Substitutions in a minibinder against oxidized purine nucleoside triphosphate hydrolase

The target was oxidized purine nucleoside triphosphate hydrolase.

Target sequence: MIEATLCYIISEDKVLLQKKRKGLFGEGKWNAPGGKLENGETAEQCAIREVYEETGLMVKHLQFVGNLYFFVEQYLDQVVYVFKANEFEGSVTQGDEGELKWFELKSIPYEEMWEDDRYWLPLLLKGKKFVGKFYFSKGYAKLLQKELYTE

Starting minibinder sequence: MKRIKQALLNSLDEILESEGEKAKVVSAIKFMISFVSDDEEEIEEELEKIKKIDSKEEIKEAVKEFINQ

Here is the predicted structure of the unmutated complex.
């Protein structure tokens, strides 16, 4: 299985999202900064590294807020560790992985995100921890089934 | 909380069945048990115990015991 992180950076009433460039997995979709764990890396270290590489921001005091389990064709494909961060240093620097934009929390572009995000991201914004299981067809083409558990 | 505990234990079954790399299993368990404990020392002690267990059945029982305390 793949291990990955997502880190939602929230400032005031806005969240920082990245639209993936052509050729990357999730092309054209908005998502939080994140990526796959490297060897010897903790999930927290991965989240901090990916945020810095993709946005130029140095996040502080990561809050673990949820686990996501993605199944494809009956197999566990990914485990995603979801973090939130309200404190950071630096200024957003456009990177090579895609466009960065601050969205108002009332205007999150769910229609341009992975189909599962609309079910769990609202919980994160309410400060609730969650466990999500999402079952996709081959190639993540269609969400077939979901399970969501929260505090 | 009972439903989250059930979901975590079911997810552990999926991980143990599909994942052969011990380090990934331990990493996943860390976040599972962090749902029921805020004590970092308690979490680290449990992870150190789990690292020494080779049996999938014993790992599951250890996590189940921790989560249900």
């Amino acid at each position: 299985m793949i291990e990955a992180t997502l880190c939602y950076i929230i400032s005031e009433d806005k969240v920082l999202l990245q639209k993936k460039r052509k050729g990357l997995f999730g092309e054209g979709k908005w998502n939080a900064p994140g990526g796959k764990l490297e060897n010897g890396e903790t999930a927290e270290q991965c989240a901090i590294r990916e945020v810095y590489e993709e946005t130029g921001l140095m996040v502080k005091h990561l809050q673990f807020v949820g686990n996501l389990y993605f199944f494809v064709e009956q197999y566990l494909d990914q485990v995603v560790y979801v973090f939130k961060a309200n404190e950071f240093e630096g200024s957003v620097t456009q990177g090579d992985e895609g466009e960065l934009k601050w969205f108002e929390l009332k205007s999150i572009p769910y229609e341009e995100m992975w189909e599962d995000d609309r079910y769990w991201l609202p919980l994160l914004l309410k400060g609730k921890k969650f466990v999500g299981k999402f079952y996709f067809s081959k190639g993540y083409a269609k969400l077939l089934q979901k399970e969501l558990y929260t505090e | 909380m009972k439903r989250i505990k059930q979901a975590l234990l079911n997810s552990l079954d999926e991980i143990l069945e599909s994942e052969g790399e011990k380090a990934k299993v331990v990493s996943a368990i860390k976040f599972m048990i962090s749902f029921v404990s805020d004590d970092e020392e308690e979490i680290e002690e449990e992870l150190e115990k789990i690292k020494k267990i080779d049996s999938k059945e014993e790992i599951k029982e250890a996590v189940k015991e921790f989560i249900n305390q």

All structures and binding outcomes described here were predicted by computer rather than measured.

The first variant, L8I+F35K, altered both interface helices of the starting design, which served as the initial template. Leu8 in helix 1 had rested against the target's Val131, and Phe35 in helix 2 against the target's Phe64, Lys129, Phe130 and Val131. The variant underperformed in silico and yielded no reliable binding pose. A charged lysine may suit that largely nonpolar patch poorly, though isoleucine's different branching could also have been responsible.

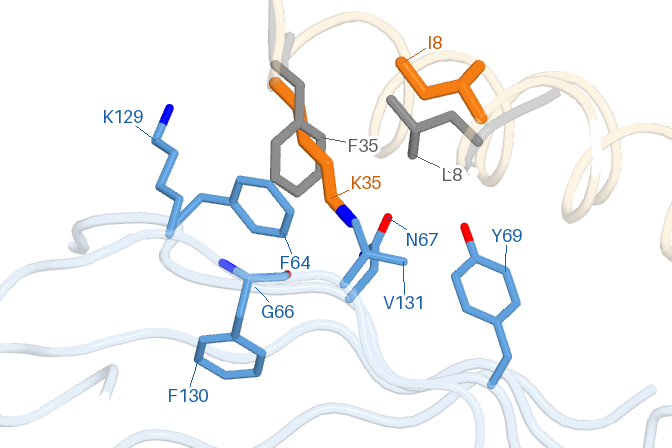
L8I+F35K overlaid on the template's pose near target Phe64, Lys129, Phe130 and Val131, with old side chains gray, new ones orange and target residues blue. Only one of the repeated predictions is pictured each time, with dashes for its possible hydrogen bonds; a bond that most other predictions lack is treated as absent in the text.

E19R reversed the charge of a binder loop residue that had touched the target's Met1 and hydrogen-bonded to its backbone. The substitution was predicted to be neutral, and the template was kept. Arg19 found no lasting partner, which suggests that the glutamate's contacts were dispensable.

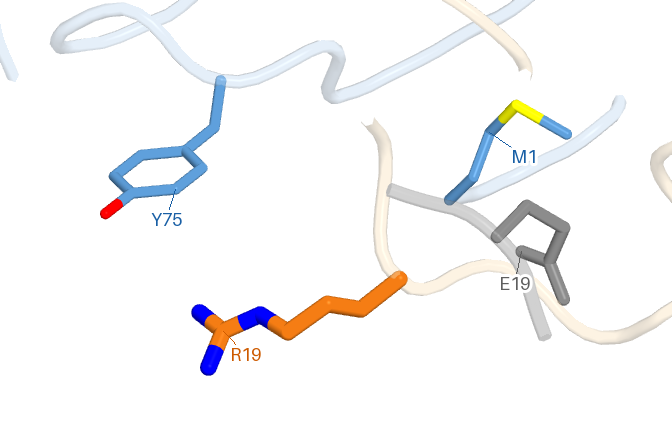
E19R beside target Met1 and Tyr75.

R3K+I15V changed helix 1, where Arg3 had grazed the target's Tyr149 and Ile15 had leaned on the target's Met1. This variant outperformed the template in silico by a wide margin and replaced it. Both new residues kept the old contacts. Elsewhere, the binder's Ala28 and Phe31 gained backbone hydrogen bonds to target Tyr81 and Asn67, respectively, while its Ser11 lost a hydrogen bond to target Lys133. The smaller valine may have let helix 2 settle differently, but neither substitution was tested alone.

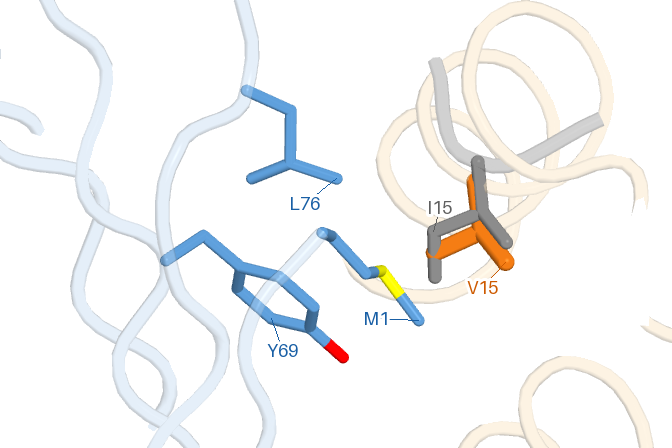
I15V beside target Met1, Tyr69 and Leu76.

K24M+A28I made helix 2 more hydrophobic. Lys24 had hydrogen-bonded to the backbone of target Met1 and lain against target Glu3, while Ala28 had made its backbone bond to target Tyr81. The pair was predicted to be strongly deleterious, and no dependable pose emerged. Isoleucine may have crowded a close approach to the target, and methionine gave up lysine's charge and hydrogen-bond donor; either could have mattered.

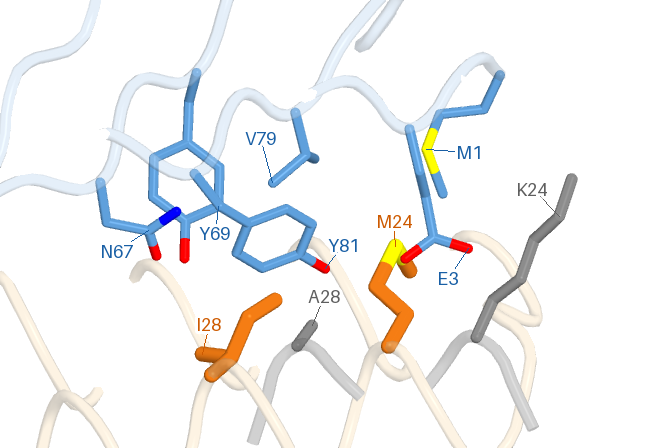
K24M+A28I with target Met1, Glu3, Asn67, Tyr69 and Tyr81.

In L8M+F31L, the binder's Leu8 had been in contact with target Val131, and its Phe31 had nestled among target Ala43, Glu44, Phe64, Tyr81 and Phe83, with a backbone bond to Asn67. The variant underperformed badly in silico and could not be placed with confidence. Leucine probably filled this aromatic pocket less well than a flat ring, although the flexible methionine at position 8 may share the blame.

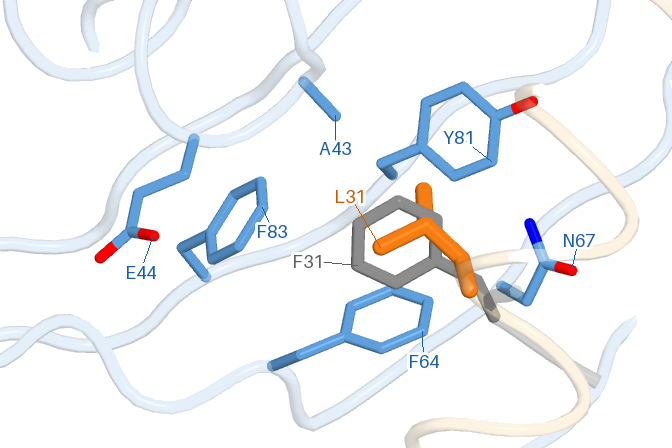
F31L among target Ala43, Glu44, Phe64, Tyr81 and Phe83.

S27T added a methyl group to a helix 2 serine that had hydrogen-bonded to the target's Glu3. It was predicted to be beneficial, and this variant became the template. Thr27 lay against both Glu3 and Tyr81 of the target, without the old hydrogen bond. Covering part of the tyrosine ring was apparently worth more than an exposed polar interaction, for which water competes.

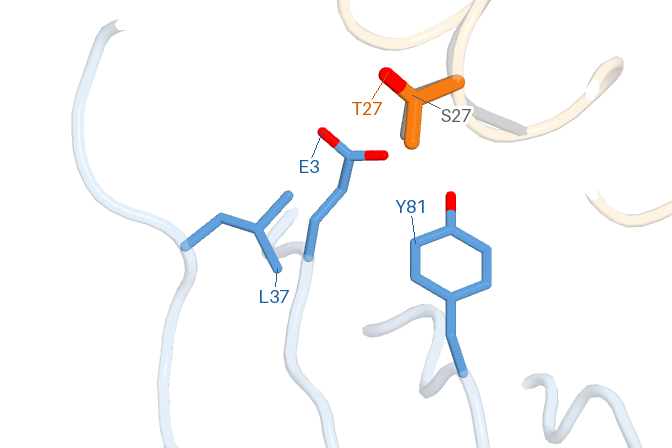
S27T beside target Glu3, Leu37 and Tyr81.

V15A shortened the helix 1 side chain that touched the target's Met1. The prediction was that this was very harmful, and the complex no longer had a well-defined pose. Isoleucine and valine had both reached that methionine, so alanine was probably too small to sustain the hydrophobic contact.

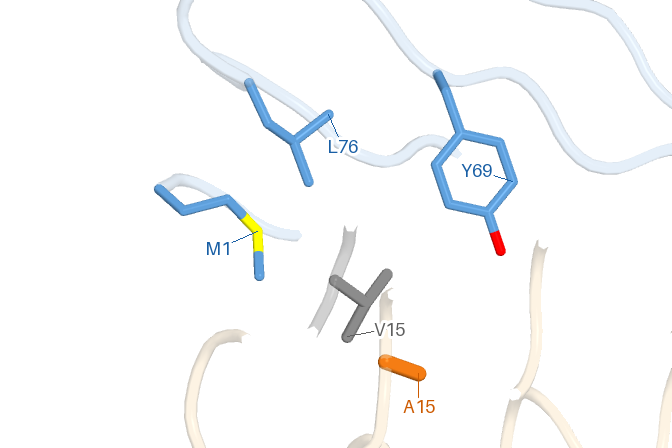
V15A beside target Met1, Tyr69 and Leu76.

E14D+S34D placed an aspartate on each helix. Glu14 had lain against the target's Phe71, while Ser34 had touched the target's Phe64 and made a backbone hydrogen bond to its Lys129. The variant matched the template in silico and was not adopted. Both aspartates kept the aromatic contacts, with Asp14 forming a salt bridge to target Lys133 and Asp34 one to target Lys129. These charge pairs may have only just repaid the cost of shedding water and aspartate's poor helix propensity.

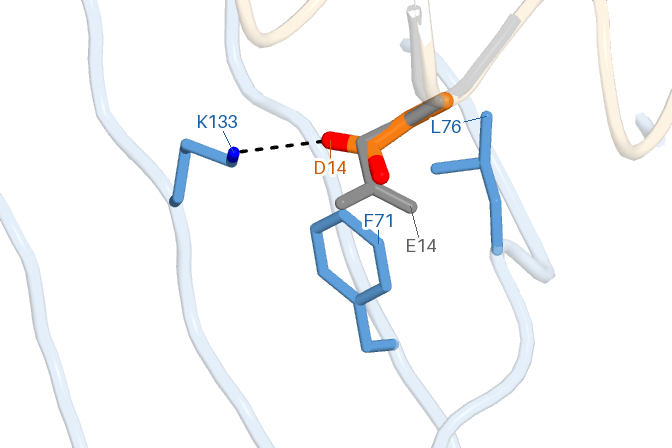
E14D beside target Phe71, Leu76 and Lys133.

E14D+K24R again shortened the glutamate next to target Phe71, and also replaced the lysine that met target Glu3 and the backbone of target Met1. The combination was predicted to be harmless but no help, so the template stood. Asp14 again paired with target Lys133, and Arg24 formed a salt bridge with Glu3. However, the binder's positions 19 and 24 both lost their hold on target Met1, so gains and losses may have cancelled.

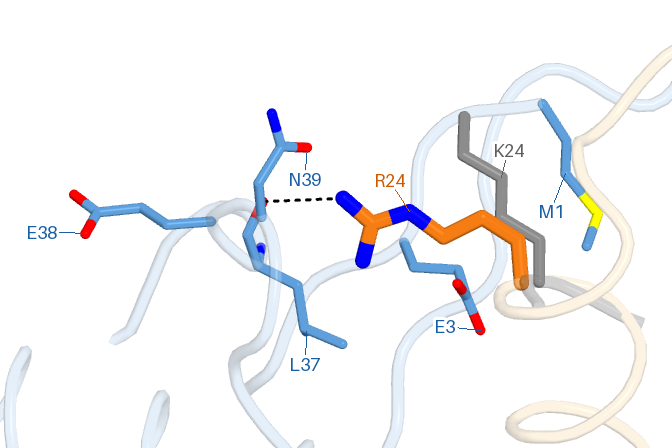
K24R beside target Met1, Glu3 and Glu38.

A7G+S11K altered small residues a turn apart on helix 1. Ala7 had touched the target's Val131 and Tyr149, and Ser11 the target's Tyr69. The variant fell far below the template in silico, with no trustworthy pose. Glycine removes a contacting methyl group and loosens helices, while lysine would bring bulk and positive charge near the target's Lys133. Either effect could explain the result.

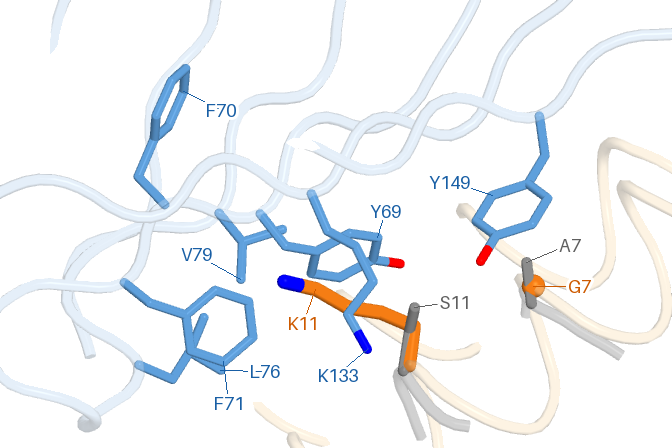
A7G+S11K overlaid on the template's pose near target Tyr69, Phe71, Lys133 and Tyr149.

S18V+F35T replaced Ser18, which had only brushed the target's Met1 and Leu76, and Phe35, which had covered the target's Phe64, Gly66, Lys129, Phe130 and Val131. The pair was predicted to be helpful and was carried forward as the template. Val18 settled against Leu76, and Thr35 hydrogen-bonded to the target's Asn67. The binder also gained a salt bridge from Asp38 to target Lys129 and a contact from its own Met1 to target Glu151. The large ring was evidently not essential here, although the gain could have come from either substitution.

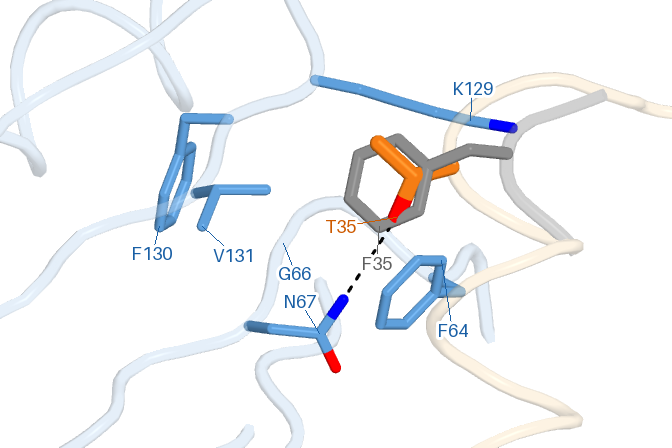
F35T beside target Phe64, Asn67, Lys129, Phe130 and Val131.

S11D+D38N added one negative charge to the binder and removed another. Ser11 had rested on target Tyr69, and Asp38, in a loop, had paired with target Lys129. This was predicted to be highly deleterious. Asp11 kept the tyrosine contact and formed a salt bridge with target Lys133, but the binder's Glu14 lost the bridge it had by then made to that lysine. Asn38 held Lys129 only by a hydrogen bond, and the binder's Val18 shifted from target Leu76 to target Met1. The new charge seems to have merely displaced an existing pairing while another was weakened.

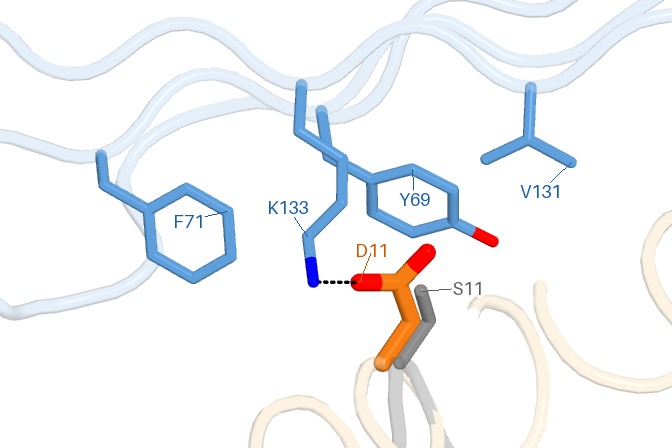
S11D beside target Tyr69, Phe71, Val131 and Lys133.

A7E+K24E put glutamates in place of Ala7, which had touched target Tyr149, and Lys24, which had contacted target Met1 and Glu3. The template outperformed this variant in silico. Glu7 paired with target Lys133, again at the expense of the binder's Glu14, but lay close to target Glu147. Glu24 sat next to target Glu3 and lost the hydrogen bond to Met1. Repulsion between like charges at one or both sites was a likely cause.

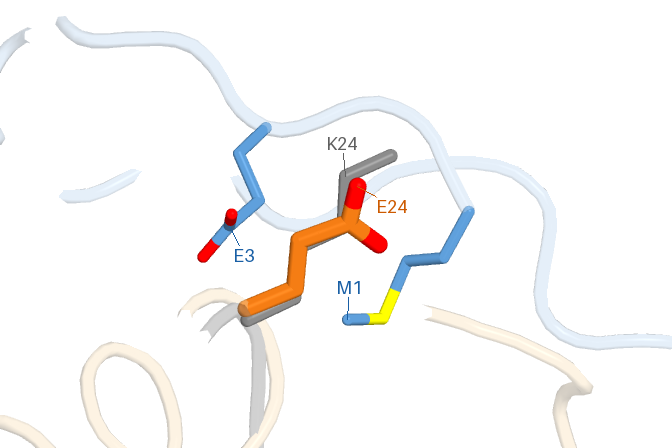
K24E beside target Met1 and Glu3.

I4T+V18N introduced polar side chains toward both ends of helix 1. Ile4 had sat among the target's Phe130, Val131, Tyr149 and Thr150, and Val18 against its Leu76. The change was predicted to be harmful. Thr4 made only a hydrogen bond to the backbone of Thr150, and Asn18 had no stable partner. The hydrogen bond apparently could not replace the lost nonpolar contacts.

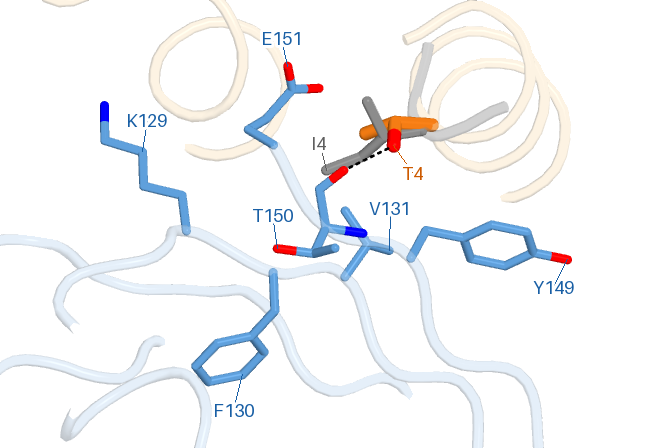
I4T beside target Phe130, Val131, Tyr149 and Thr150.

I4V+M32F trimmed the same isoleucine and enlarged Met32, the helix 2 residue lying on target Tyr69. The variant markedly underperformed in silico. Val4 retained target Tyr149 and Thr150 but no longer reached Phe130 or Val131, and Phe32 only skimmed target Asn67 and Tyr69. The binder's Ser11 and Val15 also lost their respective contacts with target Tyr69 and Met1. A shorter side chain at one site and a rigid ring at the other may together have unseated helix 1.

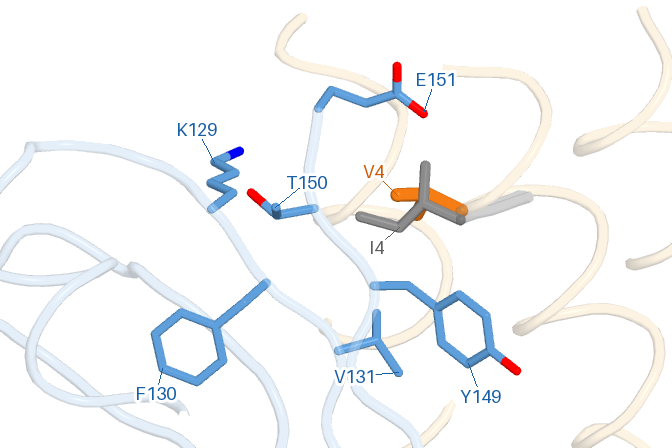
I4V beside target Phe130, Val131, Tyr149 and Thr150.

S34A removed the hydroxyl from the binder serine that touched target Phe64 and made a backbone bond to target Lys129. Its predicted effect was neutral, and it was not kept. Ala34 preserved both interactions, suggesting that neither needed the hydroxyl.

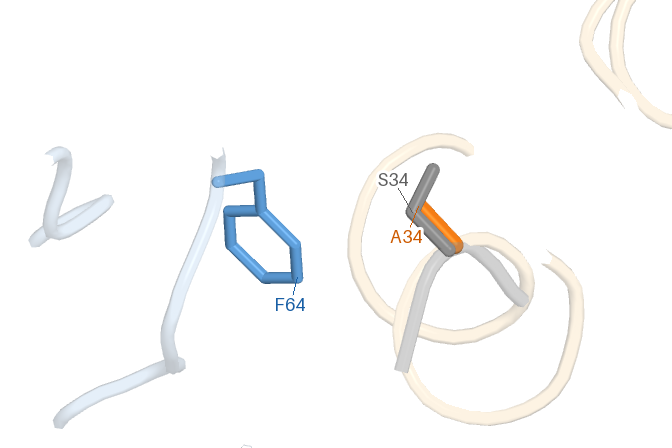
S34A beside target Phe64.

I4N+T35M replaced Ile4, in its hydrophobic site by target Phe130, Val131 and Tyr149, and Thr35, the hydrogen-bond partner of target Asn67. The pair was predicted to be severely deleterious and gave no credible pose. Asparagine probably suited the nonpolar site poorly, while methionine gave up threonine's hydroxyl; their separate effects remained unknown.

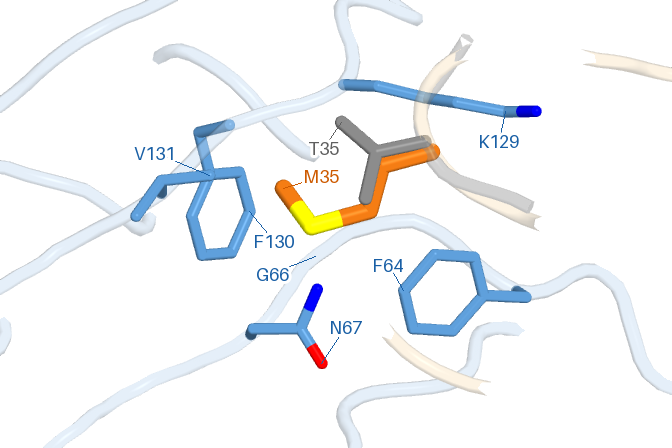
T35M overlaid on the template's pose near target Phe64, Asn67, Lys129 and Val131.

The best design overall carried R3K+I15V+S18V+S27T+F35T. It far outperformed the starting design in silico, and its interface was predicted with confidence.

Final sequence: MKKIKQALLNSLDEVLEVEGEKAKVVTAIKFMISTVSDDEEEIEEELEKIKKIDSKEEIKEAVKEFINQ

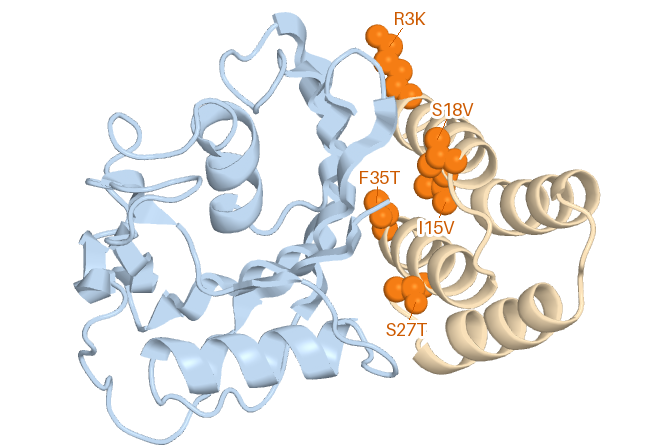
The final complex, with the target pale blue, the binder pale orange and side chains that differ from the start as orange spheres.

For this target, the predictions favored well-fitted hydrophobic contacts on both binder helices. Helix 1 did best with Ile4 against target Phe130, Val131 and Tyr149, Leu8 against target Val131, Val15 against target Met1 and Val18 against target Leu76, with small residues at 7 and 11. Helix 2 did best with Phe31 among target Phe64, Tyr81 and Phe83, Thr27 and a small Ala28 by target Tyr81, Met32 on target Tyr69, and Thr35 bonded to target Asn67. Of these preferences, only threonine over serine at 27 and valine over alanine at 15 were isolated by single substitutions; the rest were inferred from contacts and paired changes.

Around this core, the predictions favored lysine or arginine at binder position 24 near target Glu3 and acidic residues at 14 and 38 near target Lys133 and Lys129, while positions 19 and 34 tolerated the changes tried. They argued against shrinking the side chains at 4, 15 or 31, making 4 or 18 polar, enlarging 7, 11 or 28, and placing acids beside the target's glutamates. No variant that introduced a newly charged or swapped acidic side chain to form a salt bridge improved predicted binding.